# Side-chain replacements in a nanobody against an NlpC/P60 domain

The target is an NlpC/P60 domain-containing protein from Verrucomicrobiota, and the sequence used may be just one domain of it. The binder is a 115-residue nanobody (VHH).

Target sequence: MNAPVSVQRAIWAANQLRTKPYRFGGGHKTFHDNAYDCSGTVSYALAGAGLVSVPLSSKEFRAFGSRGPGKWITVYARNGHTFAIIAGLRLDTTSPHNPSRRWAPRWQPTERTPRGFEARHPFGL

Starting binder: QVQLQESGGGLVQPGGSLRLSCAASGSTSSILMTGWYRQPPGKQREWVATILTTGYTFYADSVKGRFAISRDNAKNTVYLQMNDLKPEDTAVYYCNAETSEEDSWGQGTQVTVSS

Backbone model:
Amino acid sequence: MNAPVSVQRAIWAANQLRTKPYRFGGGHKTFHDNAYDCSGTVSYALAGAGLVSVPLSSKEFRAFGSRGPGKWITVYARNGHTFAIIAGLRLDTTSPHNPSRRWAPRWQPTERTPRGFEARHPFGL
Amino acid sequence: QVQLQESGGGLVQPGGSLRLSCAASGSTSSILMTGWYRQPPGKQREWVATILTTGYTFYADSVKGRFAISRDNAKNTVYLQMNDLKPEDTAVYYCNAETSEEDSWGQGTQVTVSS
């Protein structure tokens, strides 16, 4: 099953963040930062694919692109939190048990209920 | 941790085929994606193909239609089937496995396509 190259670019961007810590407001002044929050993380991944030109907040992601789940990329957003499903993998900032990596951006092995989130997707994805 | 071992490289004539293998050992259940990369002589390493644990595959434009990436979960092995090989495919081929915390690289396998 062949996916668009833009989806691979989003994955590569997300992979760059696995060593970055969480910081509220991180990734919002510019895409390149030392730390990222939930929507900064999703913004960085989407920017790598050319799907956003500026970082978006969780509130702004509630109106991003088209309504509903996408074929390749879905952004789930509510006021206060954003995560993404990219080619079936979850990109989120949920804390691991390790305190030094609390809420750090990473691919998560477990599913997360979309209850309470708006589902949005980039046009055509 | 994950350890990777490539195999299947060699010398082949233009138009020929090779199948590369990337065997994984260690914490293989933690792998989210595996990719093939290549470094041509005197050039920077470039991406070739990726397969996700979800089964999705991605290809660089230069190899699309000629190369196919696949996974055998029982053997913890990812393959790169390379068809219609060209001299510009000559490179050291590396595999890379990504987990949520780190990545791992193999040692590489040489592919030479004689002109």
């Amino acid at each position: 099953m062949n996916a668009p190259v833009s989806v691979q670019r989003a994955i590569w961007a997300a992979n760059q963040l696995r060593t970055k810590p969480y910081r509220f407001g991180g990734g919002h002044k510019t895409f390149h930062d030392n730390a990222y929050d939930c929507s900064g993380t999703v913004s960085y991944a989407l920017a790598g694919a050319g799907l956003v030109s500026v970082p978006l907040s969780s509130k702004e992601f509630r109106a991003f692109g088209s309504r509903g789940p996408g074929k390749w990329i879905t952004v789930y957003a509510r006021n206060g939190h954003t995560f993404a499903i990219i080619a079936g993998l979850r990109l989120d900032t949920t804390s691991p048990h390790n305190p030094s990596r609390r809420w750090a951006p990473r691919w998560q092995p477990t599913e997360r209920t979309p209850r309470g989130f708006e589902a949005r997707h980039p046009f055509g994805l | 941790q994950v350890q990777l071992q490539e195999s299947g490289g060699g010398l082949v004539q233009p138009g020929g085929s090779l199948r590369l293998s990337c065997a994984a050992s260690g914490s293989t259940s933690s792998i989210l994606m595996t990719g093939w990369y290549r470094q041509p002589p005197g050039k920077q390493r470039e991406w070739v193909a990726t397969i996700l644990t979800t089964g999705y595959t991605f290809y660089a434009d230069s190899v699309k239609g000629r190369f196919a990436i696949s996974r055998d979960n029982a053997k913890n092995t990812v393959y790169l089937q390379m068809n219609d090989l060209k001299p510009e495919d000559t490179a050291v081929y590396y595999c890379n496995a990504e987990t949520s915390e780190e990545d791992s690289w193999g040692q590489g396998t040489q592919v030479t396509v004689s002109s």

The site runs from the target's N-terminal residues M1 to A3 along a helical face bearing V7, Q8, I11, W12 and R18. Beside these lie loop residues W72, A87 and G88 and strand residues L89 and W107. Numbering is sequential along each chain, with no antibody scheme applied.

Every statement about binding comes from a prediction of the interface, and the structures too are computed, not measured. Each mutant is made from the best design so far, called the incumbent, and compared with it. All replacements are in the binder.

## 1. L52S and F58M

In CDR2, L52 packs against target I11 and L89, and F58 against target A3, V7, Q8 and I11. Together, L52S and F58M are expected to weaken binding greatly.

No reliable binding mode emerges. Serine is small and polar and methionine is flexible, so the pair probably covers this largely nonpolar patch poorly.

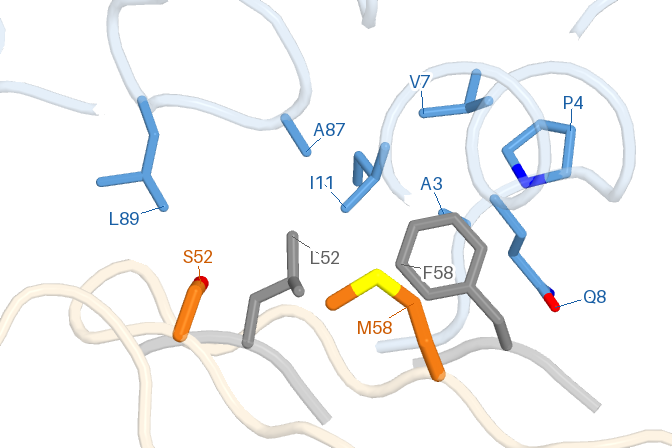
L52S and F58M near target V7, Q8, I11 and L89, with old side chains in gray, new ones in orange and target residues in blue. Only one of the repeated predictions is pictured each time, with dashes for its possible hydrogen bonds; the text follows the consensus of the predictions, so the two can differ.

## 2. T50V, Y56L and F58W

Binder T50 hydrogen-bonds to target Q8, Y56 rests on target M1, W72 and A87, and F58 lies against the helix. The mutant carrying T50V, Y56L and F58W is predicted to be strongly affinity-lowering.

The model cannot place it with confidence. Valine lacks threonine's hydroxyl, leucine gives up a flat ring and tryptophan adds bulk, and any of these could be responsible.

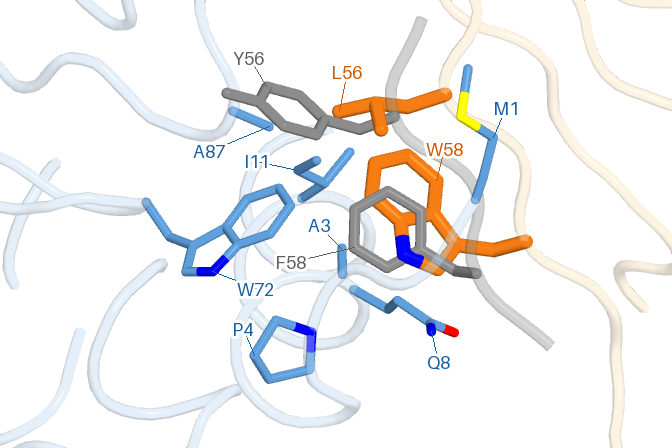
F58W and Y56L with target M1, Q8, I11, W72 and A87.

## 3. M33E and E98L

M33 in CDR1 touches target I11 and W107, while E98 in CDR3 forms a salt bridge with target R18. With M33E and E98L, binding is expected to fall far below the incumbent's.

The docking is uncertain. The mutant both puts a charge beside hydrophobic residues and removes an ion pair, and the two effects cannot be separated here.

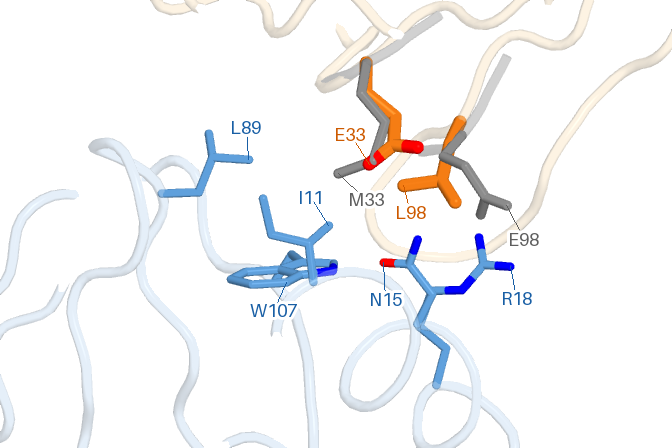
M33E and E98L with target I11, N15, R18 and W107.

## 4. M33E

This mutant changes only the methionine that lies against target I11 and W107. Under M33E, predicted binding is much worse.

Again there is no dependable pose, so this replacement is damaging even with binder E98 intact. A carboxylate probably pays heavily for losing water against these nonpolar side chains.

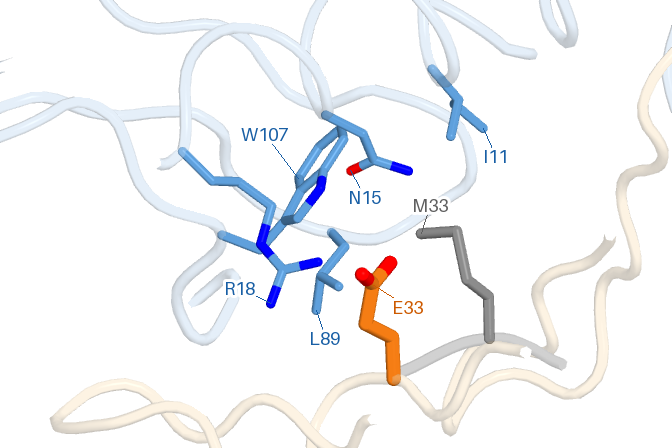
M33E beside target I11, L89 and W107.

## 5. F58V

The ring of binder F58 spans target A3, V7, Q8 and I11. F58V is expected to weaken binding sharply.

No convincing complex is found. Valine keeps the hydrophobic character but may be too short to fill the space.

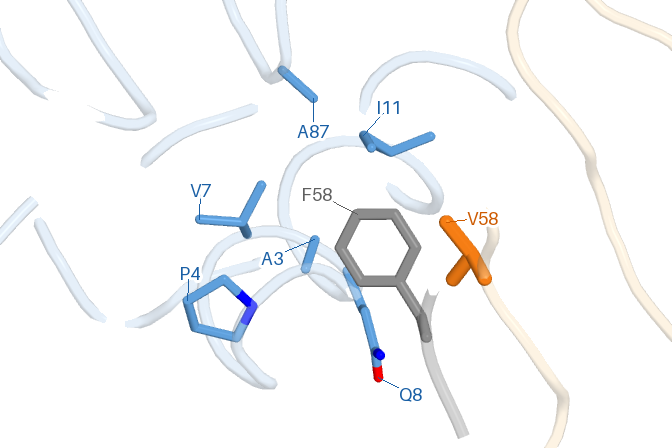
F58V among target A3, V7, Q8 and I11.

## 6. T57I and E98F

Binder T57 pairs backbone to backbone with target M1 and A3, with further hydrogen bonds to N2 and the M1 backbone. Binder E98 pairs with target R18. The combination of T57I and E98F is predicted to be affinity-enhancing and becomes the incumbent.

I57 keeps the backbone pairing, though the further hydrogen bonds go. F98 packs on target N15, R18 and W107. A broad ring against arginine and tryptophan may be worth more than the salt bridge, but isoleucine's preference for an extended backbone could also contribute.

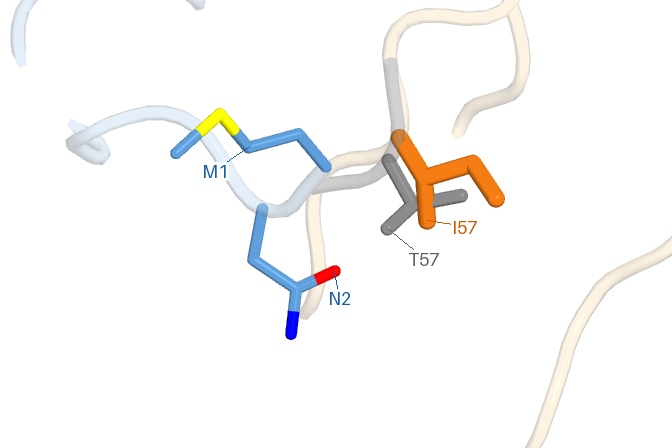
T57I next to target M1 and N2.

## 7. F58V with I57 and F98 present

In the new incumbent, F58 still covers target A3, V7, Q8 and I11. Once F58V is introduced here, binding is expected to decrease steeply.

This time a pose is available, and V58 reaches only target Q8. Binder T50 loses its hydrogen bond to Q8, while binder L32 picks up target Q108. This supports the inference that valine leaves the patch underfilled.

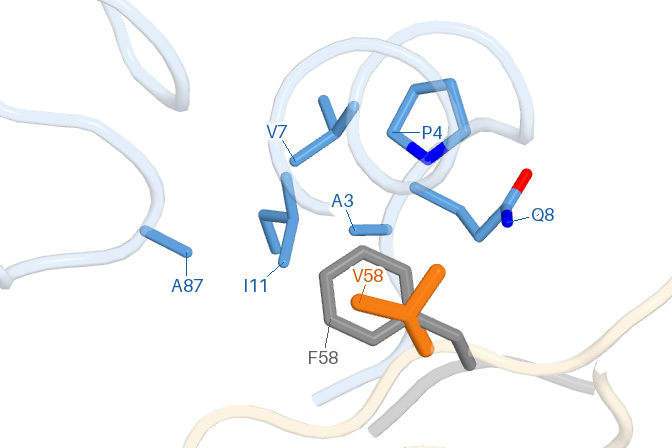
F58V with target A3, V7, Q8 and I11.

## 8. Y56F, S100P and E102R

Binder Y56 now rests on target W72 and A87. In CDR3, S100 contacts target W107 and E102 only grazes target R18. Under Y56F, S100P and E102R, predicted binding is better, and the mutant takes over as incumbent.

F56 adds target M1 to its contacts, while P100 and R102 scarcely meet R18. Binder T99 gains a backbone hydrogen bond to R18, and T50 packs against target Q8. Dropping the tyrosine hydroxyl may suit the nonpolar surroundings, and proline may steady the loop, but neither is tested alone.

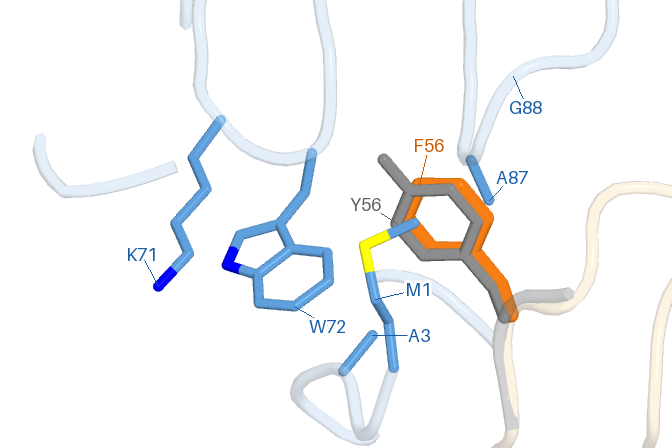
Y56F beside target M1, W72 and A87.

## 9. F98L and E101T

Binder F98 lies on target N15, R18 and W107, and E101 just brushes R18. F98L with E101T is expected to weaken binding substantially.

L98 keeps N15 and R18 but misses W107, and T101 makes only marginal contact with target R106. Binder L52 also loses target I11. The missing ring is a plausible cause, although the second replacement may share in it.

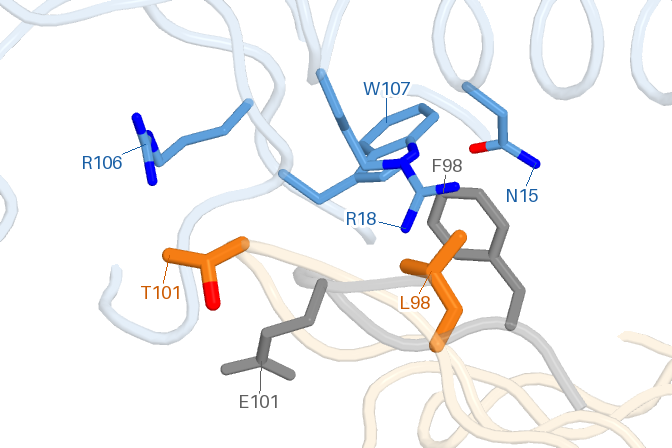
F98L and E101T with target N15, R18, R106 and W107.

## 10. F58I

Binder F58 remains on target A3, V7, Q8 and I11. The F58I mutant is predicted to be affinity-enhancing and is the new incumbent.

I58 holds A3, V7 and Q8 but not I11. Packing is also lost between binder M33 and target N15, and between binder T50 and target Q8, so the contacts do not explain the gain. One carbon longer than valine, isoleucine may fill enough space while fitting more easily than a ring.

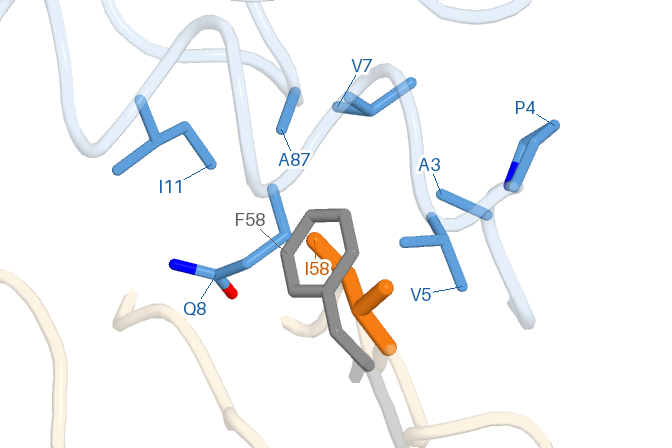
F58I among target A3, V7, Q8 and I11.

## 11. I58T and F98N

Binder I58 contacts target A3, V7 and Q8, and F98 contacts target N15, R18 and W107. With I58T and F98N, binding is expected to decrease relative to the incumbent.

The binder shifts. T58 touches only Q8, to which it hydrogen-bonds, and N98 only R18. Binder L32 gains target L89, Q108 and P109, but M33 leaves target I11, and framework W47 and the T50 hydrogen bond both leave Q8. The smaller polar side chains apparently cannot make up for the lost packing.

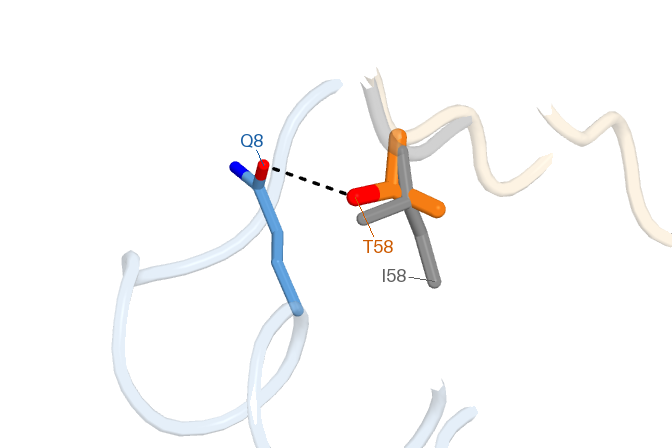
I58T at target Q8, with the old binder laid onto the new pose.

## 12. F98Y and E101D

Binder F98 sits against target N15, R18 and W107, with E101 at the fringe of R18. Under F98Y and E101D, predicted binding is about the same, and the incumbent stays.

The pose shifts, with the same gains and losses at L32, M33, W47 and T50 as in the previous mutant. Y98 packs on target R18, R106 and W107 and hydrogen-bonds to R106 and the W107 backbone. D101 hydrogen-bonds to target H97. These new contacts may offset those lost along the helix.

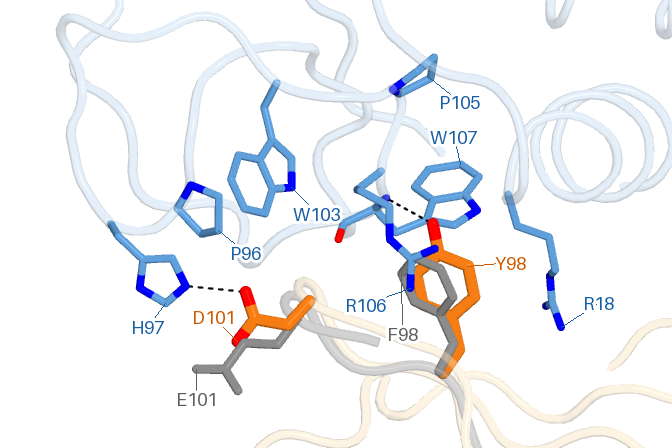
F98Y and E101D with target R18, H97, R106 and W107, the old binder laid onto the new pose.

## 13. Y59W, E101Q and D103S

Binder Y59 packs on target N2, E101 hardly reaches target R18, and D103 forms a salt bridge with R18. Y59W, E101Q and D103S together are expected to weaken binding greatly.

The model settles on no trustworthy pose. Losing the ion pair or crowding the target's N-terminus with a larger ring could each account for this.

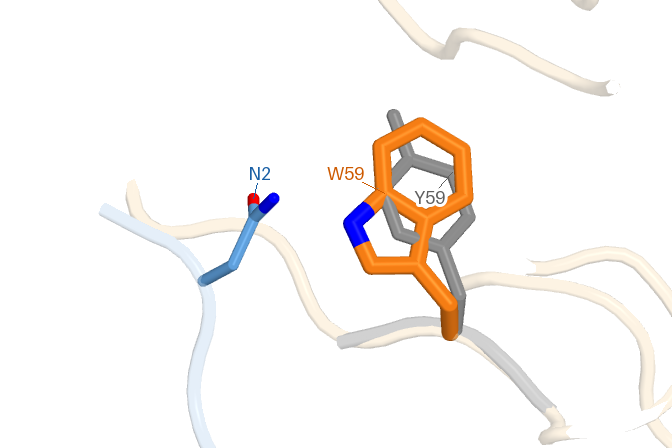
Y59W near target N2, with the mutant laid onto the earlier design's pose.

## 14. I58F and F98E

Binder I58 touches target A3, V7 and Q8, and F98 touches target N15, R18 and W107. Restoring both starting residues through I58F and F98E is predicted to be strongly affinity-lowering.

E98 forms salt bridges with target R18 and R106 and contacts W107, but F58 reaches only Q8 and I11. Binder I57 loses its backbone bond to target A3, T50 its bond to Q8, and L52 its contact with I11. The ion pairs seem insufficient to compensate for a loosened CDR2.

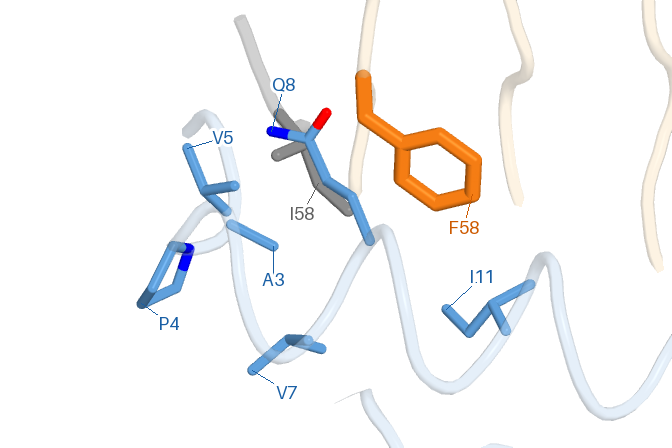
I58F with target A3, V7, Q8 and I11.

## 15. L52E

Binder L52 nestles among target I11, A87 and L89. Once L52E is made, binding is expected to drop far below the incumbent's.

No credible pose results. As with M33E, the likely cost is a charge forced against a hydrophobic surface.

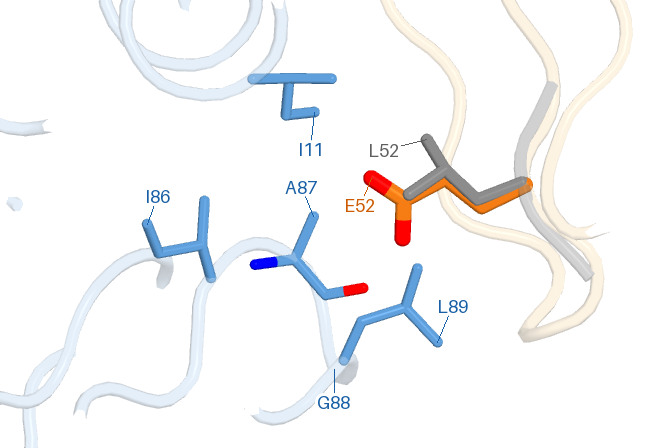
L52E near target I11, A87 and L89, with the mutant laid onto the earlier design's pose.

## 16. Y59Q

The target contact of binder Y59 is N2. Under Y59Q, predicted binding is much worse.

Q59 leaves N2 and makes a backbone hydrogen bond with target Q8. Binder I58 gains target I11, but L52 loses I11 and A87, and the bond from T50 to Q8 disappears. Tyrosine may help seat the whole of CDR2, despite its modest direct contact.

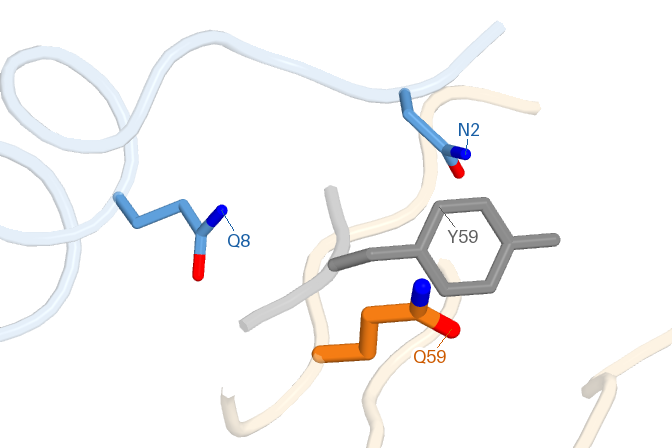
Y59Q with target N2 and Q8.

## 17. F98Q and R102Q

Binder F98 covers target N15, R18 and W107, whereas R102 merely skims R18. F98Q with R102Q is expected to weaken binding by a wide margin.

Q98 hydrogen-bonds to N15 and touches R18 but loses W107, and Q102 makes a backbone hydrogen bond with target R106. The binder shifts, giving up the M33 contact with target I11, the W47 packing on Q8 and the T50 bond to Q8. Without a ring at 98, the new polar contacts probably compensate too little.

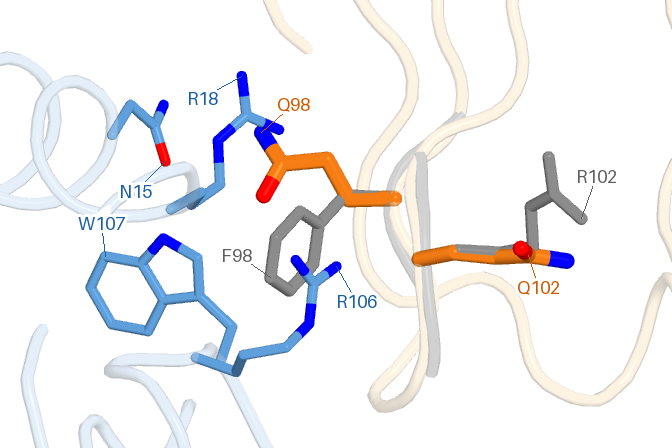
F98Q and R102Q with target N15, R18, R106 and W107, the old binder laid onto the new pose.

## What this target wants from a binder

The best design is mutant 10, which carries Y56F, T57I, F58I, E98F, S100P and E102R. Its interface is modelled with confidence, and its predicted binding is far better than that of the starting binder.

Final binder: QVQLQESGGGLVQPGGSLRLSCAASGSTSSILMTGWYRQPPGKQREWVATILTTGFIIYADSVKGRFAISRDNAKNTVYLQMNDLKPEDTAVYYCNAFTPERDSWGQGTQVTVSS

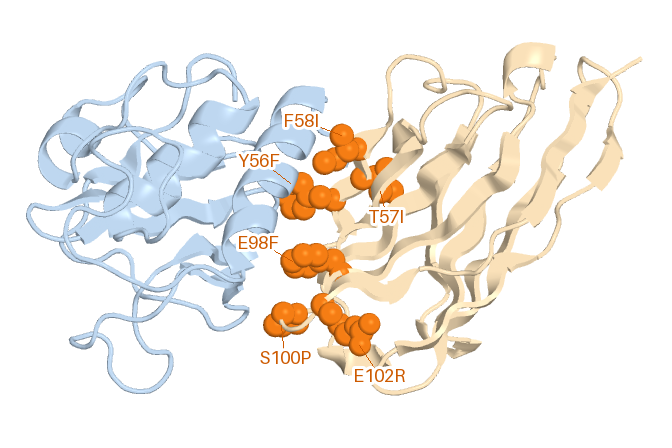
The final complex, with the target in pale blue, the binder in pale orange and the side chains that differ from the start as orange spheres.

The predictions favor hydrophobic coverage of the helix and its neighbors: binder M33 on target I11, L52 on I11, A87 and L89, and F56 on M1, W72 and A87. At binder position 58, isoleucine is preferred to phenylalanine, and valine appears too small. At 98, an aromatic ring against target R18 and W107 is favored, although this position is only ever changed alongside others.

Polar contacts frame this packing in the best model. Binder I57 pairs with the backbone of target M1 and A3, and T50 hydrogen-bonds to Q8. Framework Y37 bonds to target W12, while binder T99 and D103 hold R18.

The predictions argue against glutamate at binder positions 33 and 52, against exchanging Y59 for glutamine, and generally against trading well-fitted packing for extra hydrogen bonds or salt bridges.